# Antibody Fv variants against a bacterial DUF397 domain

The site on this bacterial DUF397 domain-containing protein poses a mixed chemical problem: an acidic helix lies beside strands bearing aromatic, aliphatic and charged side chains. An antibody must cover the nonpolar surface without stranding the charges around it. All structures and outcomes here were computed, and none was measured in a laboratory.

Target sequence: MTVERYAFNDCEATTAAGVPLRIPAGVHHVERRSLVFRVRLGGRELDLTLAEWERLLDAGCVGPVVAAADPPGTGETHPG

Starting Fv: VH: EVQLVQSGGDLVQPGGSLRLSCAVSGFTISDNTMTWVRQAPGRGLEWVSLINTAGITGYADSVKGRFTISRDNSKNTLYLQMNSLRVEDTAVYYCARLTQVEPNGKAKDYWGQGTLVTVSS VL: DIQMTQSPSALSASVGDRVTITCQASQDIIMGVNWYQQKPGKAPKLLIYDTSTLHTGVPSRFSGGGSGTDFTFTISSLQPEDIATYYCHQRHGNFYTFGQGTKVELK

Predicted starting complex, target first:
């Protein structure tokens, strides 16, 4: 199974080919291919390495769509 | 070179509170997603909580509302505040930076030594 | 929340045996799975990440595979030092999940 919907904050990414680009906020389809995560942006696709995908998750730039359809990064922040 | 040194484990009664600490050297915790994982005696690993680089937190359902993950960036130290403790919270608690793939395609993870929390009357 | 169901919970095998452990996810996993080895009194040790990639220094008798909801971990020829508990692990957004573990013992 191969395609899921993910919520994005407006963020910058670098494609697997090394091309920087901006991913607009919204819900986009993401498919895991053998070497890349393929993001569908309207009429085009971009491919992210696993490392770049993890960076976006860690930075709060992307997360799975939840029942409330909230963008990622809406959780509580706990500074120490 | 990397060390995650844990402290704060103790014997506490049900309903009590405890704060675990994880002092990190060798990398900056605010640049990494940090997590707590626990293991009850004779049982398997259970993810407890994380805090990502943006400061966003996640919790397992079993601890949500009772435990709070936090960090002090000036001390490079991760915390887990545990309130309303129950007997089933008895476990060795690990702080960790779980598997993260670097741009070169290789993964790294780091684990603390573990600290025992015993909840018993 | 994604649940990871690991099978079997325990097994006994002889030195030289092929050991296979499975991990089933409650929904498709696009991130793949990682596999950890844990010996008593020690923190878990990463063996395999991204489903099938061996971590640095891990012997080639260990392998992983699978996709979607069904993942496998194999020790092609069990050695005495492989006696441990093995866990699958995955990330979904801001959640991590471990399987319940599989204890591998010598016969």
């Amino acid at each position: 199974m191969t395609v899921e919907r993910y919520a994005f904050n407006d963020c910058e990414a670098t494609t697997a080919a090394g091309v920087p680009l901006r991913i607009p906020a919204g819900v986009h389809h993401v498919e895991r291919r053998s070497l890349v995560f393929r993001v569908r942006l309207g009429g085009r696709e971009l491919d992210l390495t696993l490392a770049e995908w993890e960076r976006l998750l860690d930075a709060g730039c992307v997360g799975p769509v939840v029942a409330a359809a909230d963008p990622p990064g809406t959780g509580e922040t706990h500074p120490g | 070179e990397v060390q995650l040194v844990q402290s704060g484990g103790d014997l506490v009664q049900p309903g009590g509170s405890l704060r675990l600490s994880c002092a990190v050297s060798g990398f900056t915790i605010s640049d990494n997603t940090m997590t707590w994982v626990r293991q009850a005696p004779g049982r398997g690993l259970e993810w407890v909580s994380l805090i990502n680089t943006a400061g966003i937190t996640g919790y397992a359902d079993s601890v949500k509302g009772r435990f709070t993950i936090s960090r002090d960036n000036s001390k490079n130290t991760l915390y887990l505040q545990m309130n309303s403790l129950r007997v089933e919270d008895t476990a060795v608690y690990y702080c960790a930076r779980l598997t993260q793939v670097e741009p070169n395609g290789k993964a790294k993870d780091y684990w603390g030594q573990g600290t025992l929390v015993t909840v018993s009357s | 929340d994604i649940q990871m169901t690991q099978s079997p919970s325990a097994l006994s095998a002889s030195v030289g045996d092929r050991v296979t452990i499975t991990c089933q996810a409650s929904q498709d996993i696009i991130m793949g799975v990682n596999w950890y080895q844990q010996k008593p009194g020690k923190a878990p040790k990463l063996l395999i990440y991204d489903t099938s990639t061996l971590h640095t220094g891990v012997p080639s008798r260990f392998s992983g595979g699978g996709s979607g909801t069904d993942f496998t971990f194999t020790i092609s020829s069990l050695q005495p030092e492989d006696i441990a508990t093995y866990y699958c692990h995955q990330r979904h957004g801001n959640f991590y999940t471990f399987g319940q573990g599989t204890k591998v013992e010598l016969k």

Residues are numbered sequentially along each chain, without an antibody numbering scheme. Each variant was built on the current lead and compared with it.

## 1. Heavy-chain T33R and light-chain I30V

Heavy-chain Thr33 (CDR-H1) hydrogen-bonded to target Asp58, while light-chain Ile30 (CDR-L1) lay against target Glu4, Tyr6, Arg32 and Phe37. The pair gave a predicted gain and was carried forward.

The arginine formed salt bridges with target Glu54 and Asp58, one helical turn apart. The valine added target Thr2 and Val3, and its backbone hydrogen bond moved from Arg32 to Glu4. Light-chain Arg91 gained a bridge to target Glu54, although heavy-chain Thr53 lost its hold on Asp58. Better charge pairing plausibly helped, but neither mutation was tested alone.

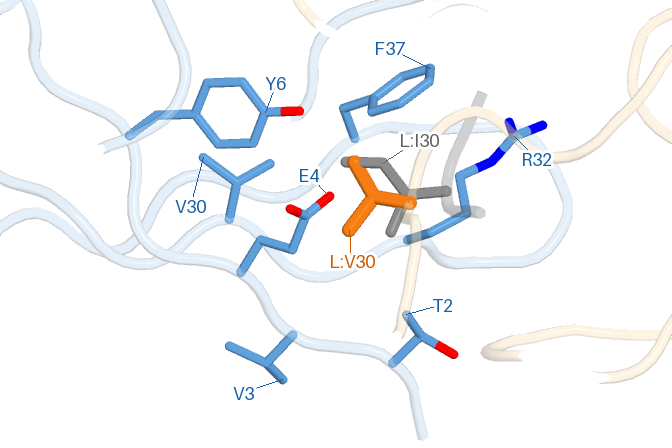
Light-chain I30V (old side chain gray, new orange) among target Thr2, Glu4, Tyr6, Arg32 and Phe37 (blue). Here and below, any dashes link polar atoms that lie close in one sampled model; a bond that most other predictions lack is treated as absent in the text.

## 2. Heavy-chain V101M

Val101 (CDR-H3) rested on target Leu50. Methionine was predicted to impair binding. It touched the same leucine, while light-chain Val30 lost contact with target Val3 and Arg32 and its hydrogen bond to Glu4. The longer side chain may have disturbed the Fv's seating.

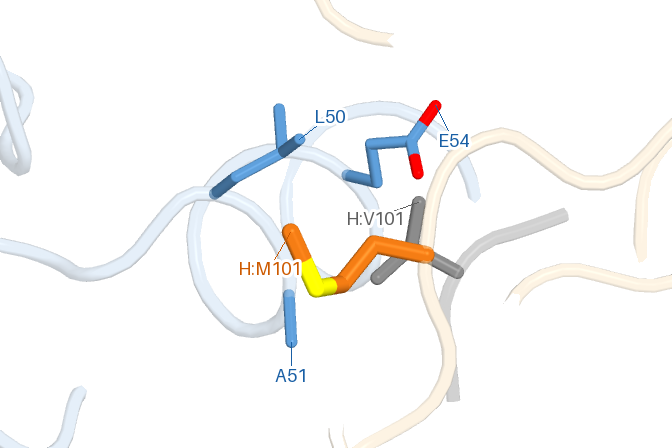
Heavy-chain V101M near target Leu50, Ala51 and Glu54, with the old binder laid onto the new pose.

## 3. Light-chain R91Q

Arg91 (CDR-L3) bridged target Glu54 and Asp58 and leaned on Leu57. Its replacement caused a large predicted loss, and no reliable complex emerged. Glutamine is shorter and neutral, suggesting that this acidic surface depended on arginine's charge, reach or both.

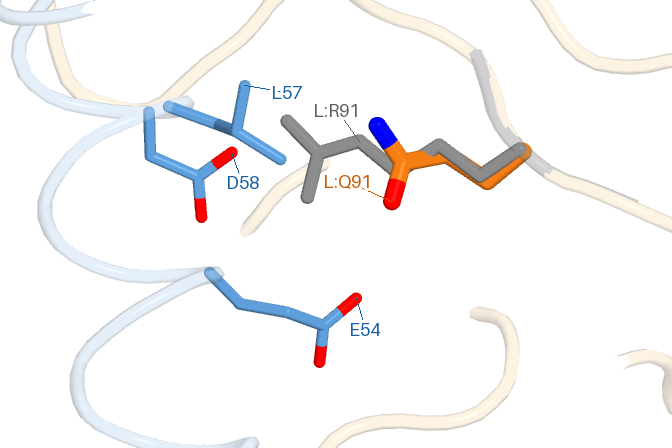
Light-chain R91Q superposed on the lead's pose, beside target Glu54, Leu57 and Asp58.

## 4. Heavy-chain T99K

Thr99 (CDR-H3) only grazed target Glu54. The variant was predicted to bind worse, even though the lysine formed a salt bridge there. Two binder arginines already served that carboxylate, so a third cation may not have repaid the cost of shedding water.

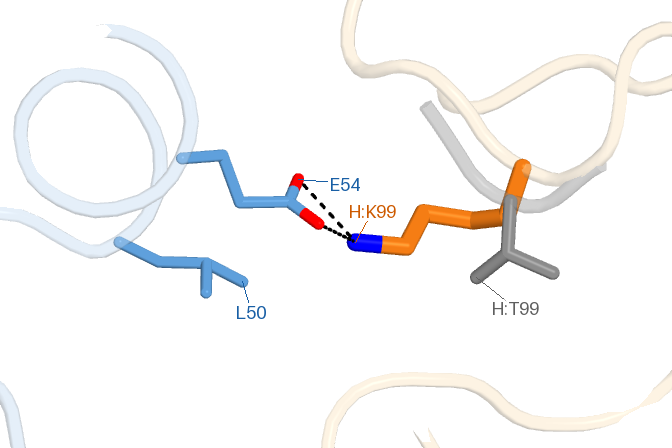
Heavy-chain T99K near target Leu50 and Glu54.

## 5. Heavy-chain R33L and light-chain R91K

Both arginines paired with target Glu54 and Asp58, and the light-chain one also touched Leu57. Binding was predicted to be far worse, and the Fv could not be placed with confidence. Leucine cannot pair with a carboxylate and lysine lacks arginine's broad hydrogen-bonding group, so either could have been responsible.

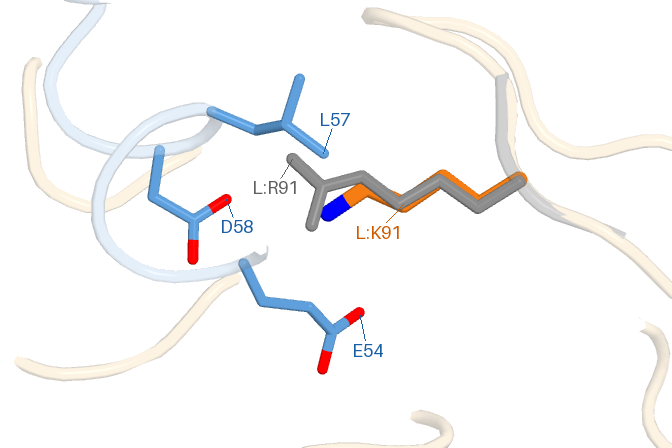
Light-chain R91K superposed on the lead's pose, beside target Glu54, Leu57 and Asp58.

## 6. Heavy-chain T53Q

Thr53 (CDR-H2) made only marginal contact with target Asp58 in the current lead. Glutamine was predicted to improve binding, and this variant became the lead. It lay against Asp58 and hydrogen-bonded to it, probably because the longer side chain could reach the acid without adding another charge.

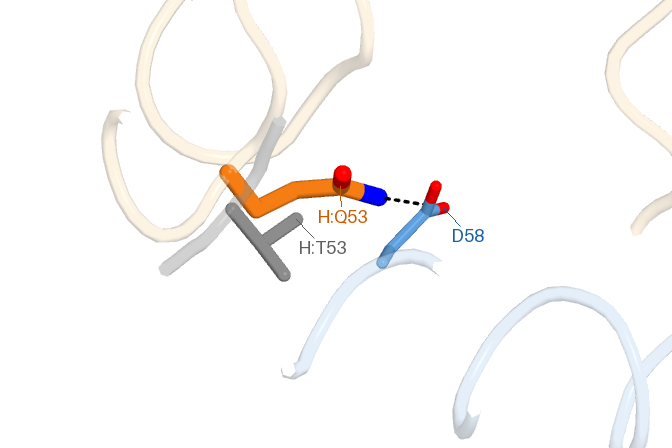
Heavy-chain T53Q beside target Asp58.

## 7. Light-chain D28E

Asp28 (CDR-L1) brushed target Thr2 and Glu4. The result was a predicted loss. Glutamate added only a faint contact with target Val3, which did not explain the outcome.

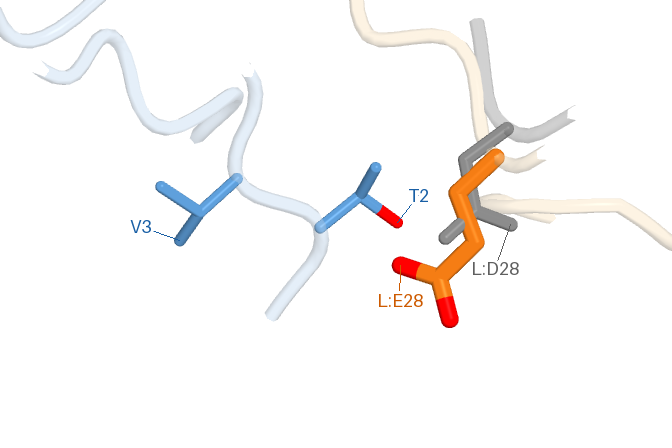
Light-chain D28E near target Thr2 and Val3.

## 8. Heavy-chain T57I and G58A, light-chain I29T and F95V

Heavy-chain Thr57 and Gly58 (CDR-H2) had no persistent target contacts. Light-chain Ile29 (CDR-L1) skimmed target Thr2 and Glu4, and light-chain Phe95 (CDR-L3) skimmed Glu76. Together the mutations produced a predicted gain, and all four entered the current lead.

None of the new side chains engaged the target firmly, but the pose shifted. Light-chain Val30 gained the target's own Val30, while light-chain Gln27 and Met31 lost contacts with target Glu4 and Glu54, respectively. The benefit was perhaps indirect, through loop shape, and could not be assigned to one mutation.

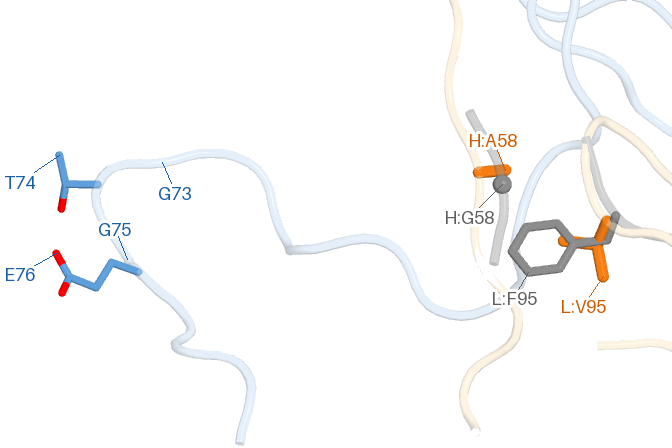
Light-chain F95V and heavy-chain G58A, with target Gly73, Thr74, Gly75 and Glu76.

## 9. Heavy-chain Q53R and T99P, light-chain V30L and H55Q

Heavy-chain Gln53 hydrogen-bonded to target Asp58, and heavy-chain Thr99 grazed Glu54. Light-chain Val30 sat among target Thr2, Glu4, Tyr6, Val30, Arg32 and Phe37, whereas light-chain His55 (CDR-L2) had no lasting contact. The combination was predicted to impair binding.

The arginine bridged to Asp58 and the leucine kept valine's neighbors, but the pose moved. Light-chain Met31 gained target Glu54 but lost Trp53 and Leu57, and light-chain Asp28 approached the like-charged Glu4. Lost packing and repulsion may have outweighed the new bridge.

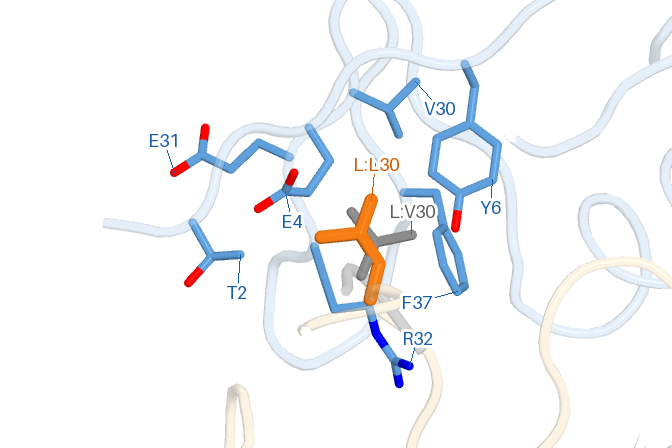
Light-chain V30L among target Glu4, Tyr6, Val30, Arg32 and Phe37.

## 10. Heavy-chain Q53R and Q100T, light-chain T29I and V30I

Heavy-chain Gln53 engaged target Asp58, while heavy-chain Gln100 (CDR-H3) made no stable contact. Light-chain Thr29 brushed target Thr2 and Glu4, and light-chain Val30 covered the strand patch. A large predicted loss followed, with no dependable pose. Both isoleucines had been present in the starting design, so their return may have mattered only in this context; the cause remained unresolved.

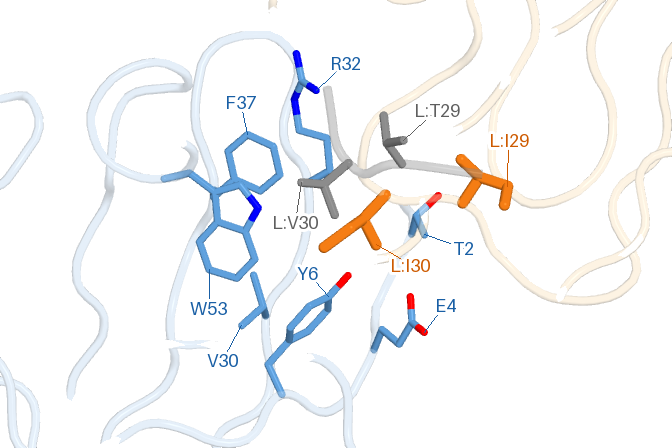
Light-chain V30I and T29I near target Thr2, Glu4, Tyr6, Phe37 and Trp53.

## 11. Heavy-chain I56D, light-chain T29K, M31L and R91K

Heavy-chain Ile56 (CDR-H2) lightly touched target Asp58, Ala59 and Gly60, and light-chain Thr29 lay near Thr2 and Glu4. Light-chain Met31 nestled against target Phe37, Trp53 and Leu57, while light-chain Arg91 contacted Leu57 and bridged Asp58. The variant was predicted to bind far worse and had no well-defined placement. Losing the arginine was a likely contributor, though a new acid near Asp58 or a branched replacement for the flexible methionine could also have hurt.

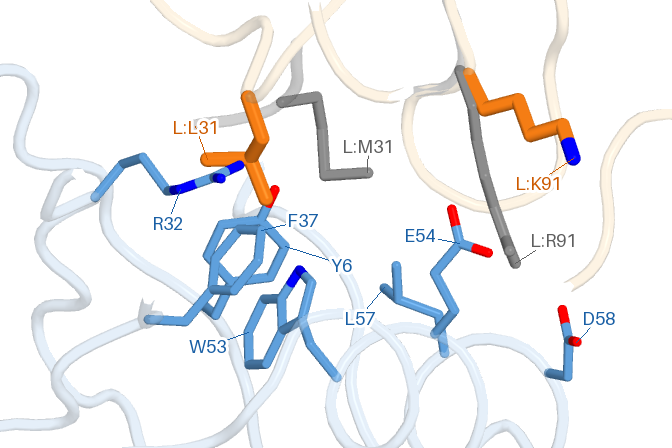
Light-chain M31L and R91K superposed on the lead's pose, near target Phe37, Trp53, Leu57 and Asp58.

## 12. Heavy-chain I56R and light-chain G32E

Heavy-chain Ile56 skirted target Asp58 to Gly60, and light-chain Gly32 (CDR-L1) grazed target Arg32. Predicted binding fell sharply, leaving no trustworthy complex. Each new charge looked complementary to its target neighbor, but there may have been too little room, particularly where glycine had been.

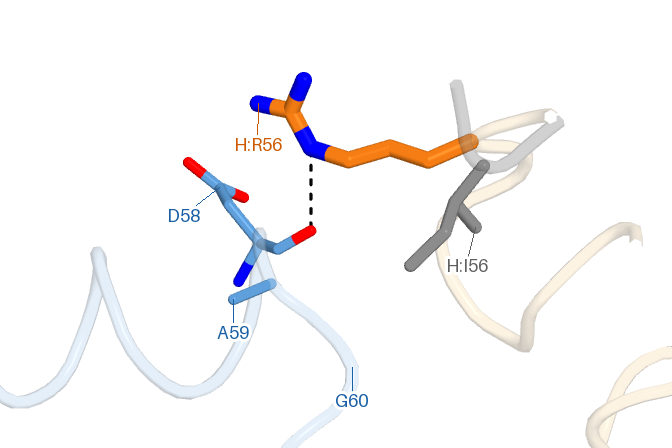
Heavy-chain I56R near target Asp58, Ala59 and Gly60.

## 13. Heavy-chain Q100V and light-chain D28E

Heavy-chain Gln100 lacked a regular partner, and light-chain Asp28 brushed target Thr2 and Glu4. Predicted binding was essentially unchanged, so the current lead stayed. The valine made no steady contact, while the glutamate touched and hydrogen-bonded to Thr2. D28E had given a predicted loss in variant 7, so the different lead or the accompanying mutation may have altered its effect.

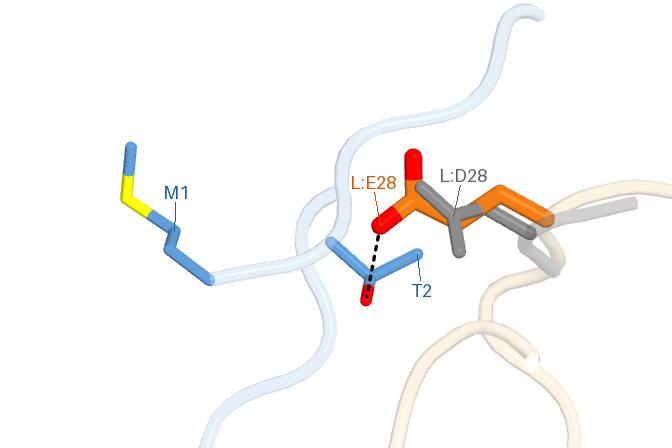
Light-chain D28E beside target Met1 and Thr2.

## 14. Heavy-chain P103D, light-chain V30L, H92Y and N94L

Heavy-chain Pro103 (CDR-H3) grazed target Ala51, and light-chain Val30 occupied the strand patch. In CDR-L3, light-chain His92 hydrogen-bonded to target Glu4 and rested on Pro64, while light-chain Asn94 skimmed Leu57. The set was predicted to impair binding severely.

In the shifted pose, the tyrosine kept Pro64 but lost Glu4, and heavy-chain Gln53 let go of target Asp58. As in variant 9, leucine at light-chain position 30 came with a backbone hydrogen bond to target Arg32 instead of Glu4, and with light-chain Asp28 close to Glu4. The recurrence suggested that leucine seated the loop poorly, although it was never tested alone.

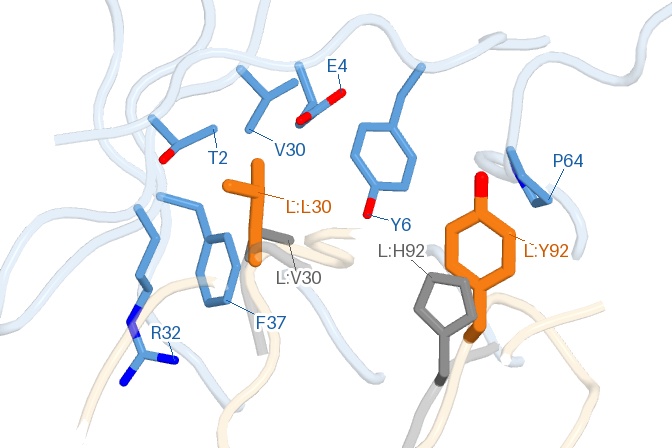
Light-chain V30L and H92Y with target Glu4, Tyr6, Arg32, Phe37 and Pro64.

## 15. Light-chain T29S

Thr29 lightly contacted target Thr2 and Glu4. Serine made no appreciable difference to predicted binding and was not retained. It hydrogen-bonded to Glu4, but at the interface edge such a bond may merely replace one with water.

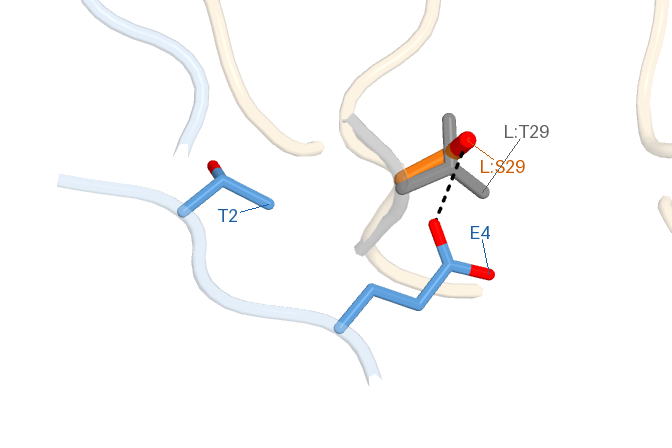
Light-chain T29S near target Thr2 and Glu4.

## 16. Heavy-chain Q53G and A54G, light-chain D50T and R91Y

Heavy-chain Gln53 and Ala54 touched target Asp58 and Ala59, respectively. Light-chain Asp50 (CDR-L2) paired with target Arg32 and lay on Leu50, while light-chain Arg91 engaged Leu57 and Asp58. The predicted loss was large, and no credible pose was found. Removing the partners of two salt bridges while loosening CDR-H2 with glycines probably cost several anchors at once.

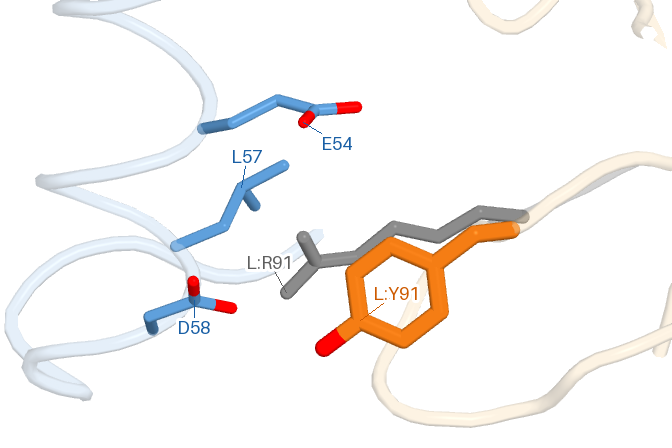
Light-chain R91Y superposed on the lead's pose, beside target Glu54, Leu57 and Asp58.

## 17. Heavy-chain R33H and P103V

Arg33 bridged target Glu54 and Asp58, and Pro103 brushed target Ala51. This pair was predicted to bind much worse, with its position on the target uncertain. Short, mostly neutral histidine probably could not span both acids, although losing proline may also have changed CDR-H3.

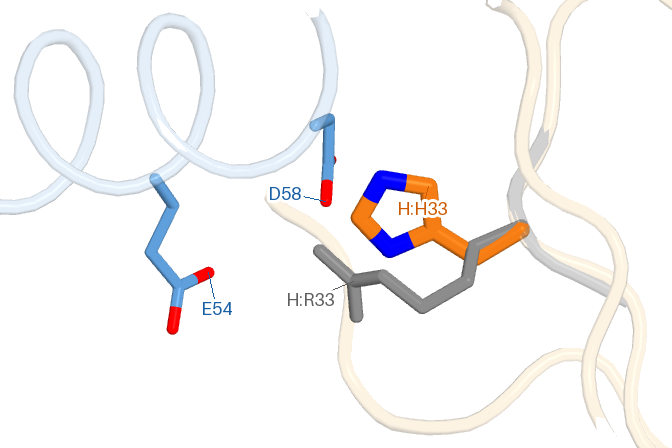
Heavy-chain R33H superposed on the lead's pose, beside target Glu54 and Asp58.

## The final design and the target's preferences

Variant 8 was the best overall, carrying heavy-chain T33R, T53Q, T57I and G58A with light-chain I29T, I30V and F95V. It was predicted to bind far better than the starting Fv, although confidence in its interface was moderate.

Final Fv: VH: EVQLVQSGGDLVQPGGSLRLSCAVSGFTISDNRMTWVRQAPGRGLEWVSLINQAGIIAYADSVKGRFTISRDNSKNTLYLQMNSLRVEDTAVYYCARLTQVEPNGKAKDYWGQGTLVTVSS VL: DIQMTQSPSALSASVGDRVTITCQASQDTVMGVNWYQQKPGKAPKLLIYDTSTLHTGVPSRFSGGGSGTDFTFTISSLQPEDIATYYCHQRHGNVYTFGQGTKVELK

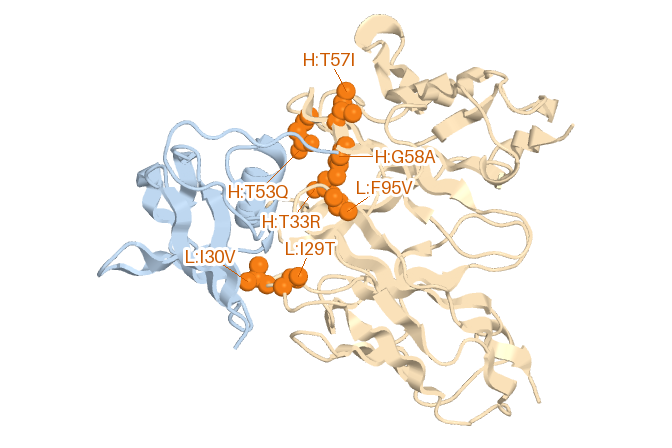
The final complex, with the target pale blue, the binder pale orange and side chains that differ from the start as orange spheres.

At the target's acidic Glu54 and Asp58, the predictions favored arginines at heavy-chain 33 and light-chain 91, supported by a neutral glutamine at heavy-chain 53. Every variant replacing either arginine suffered a large predicted loss, though only light-chain R91Q isolated the effect.

On the nonpolar surface, they favored compact valines at light-chain 30, over target Tyr6 and Phe37, and at heavy-chain 101, against Leu50. The final model also used light-chain Met31 against target Phe37, Trp53 and Leu57, light-chain Asp50 opposite Arg32, and light-chain His92 at Glu4 and Pro64; these three were changed only in combinations.

The predictions argued against enlarging either valine, adding further cations around the acidic helix, or bringing a binder carboxylate close to target Glu4. An extra salt bridge or peripheral hydrogen bond was not by itself enough for a predicted gain.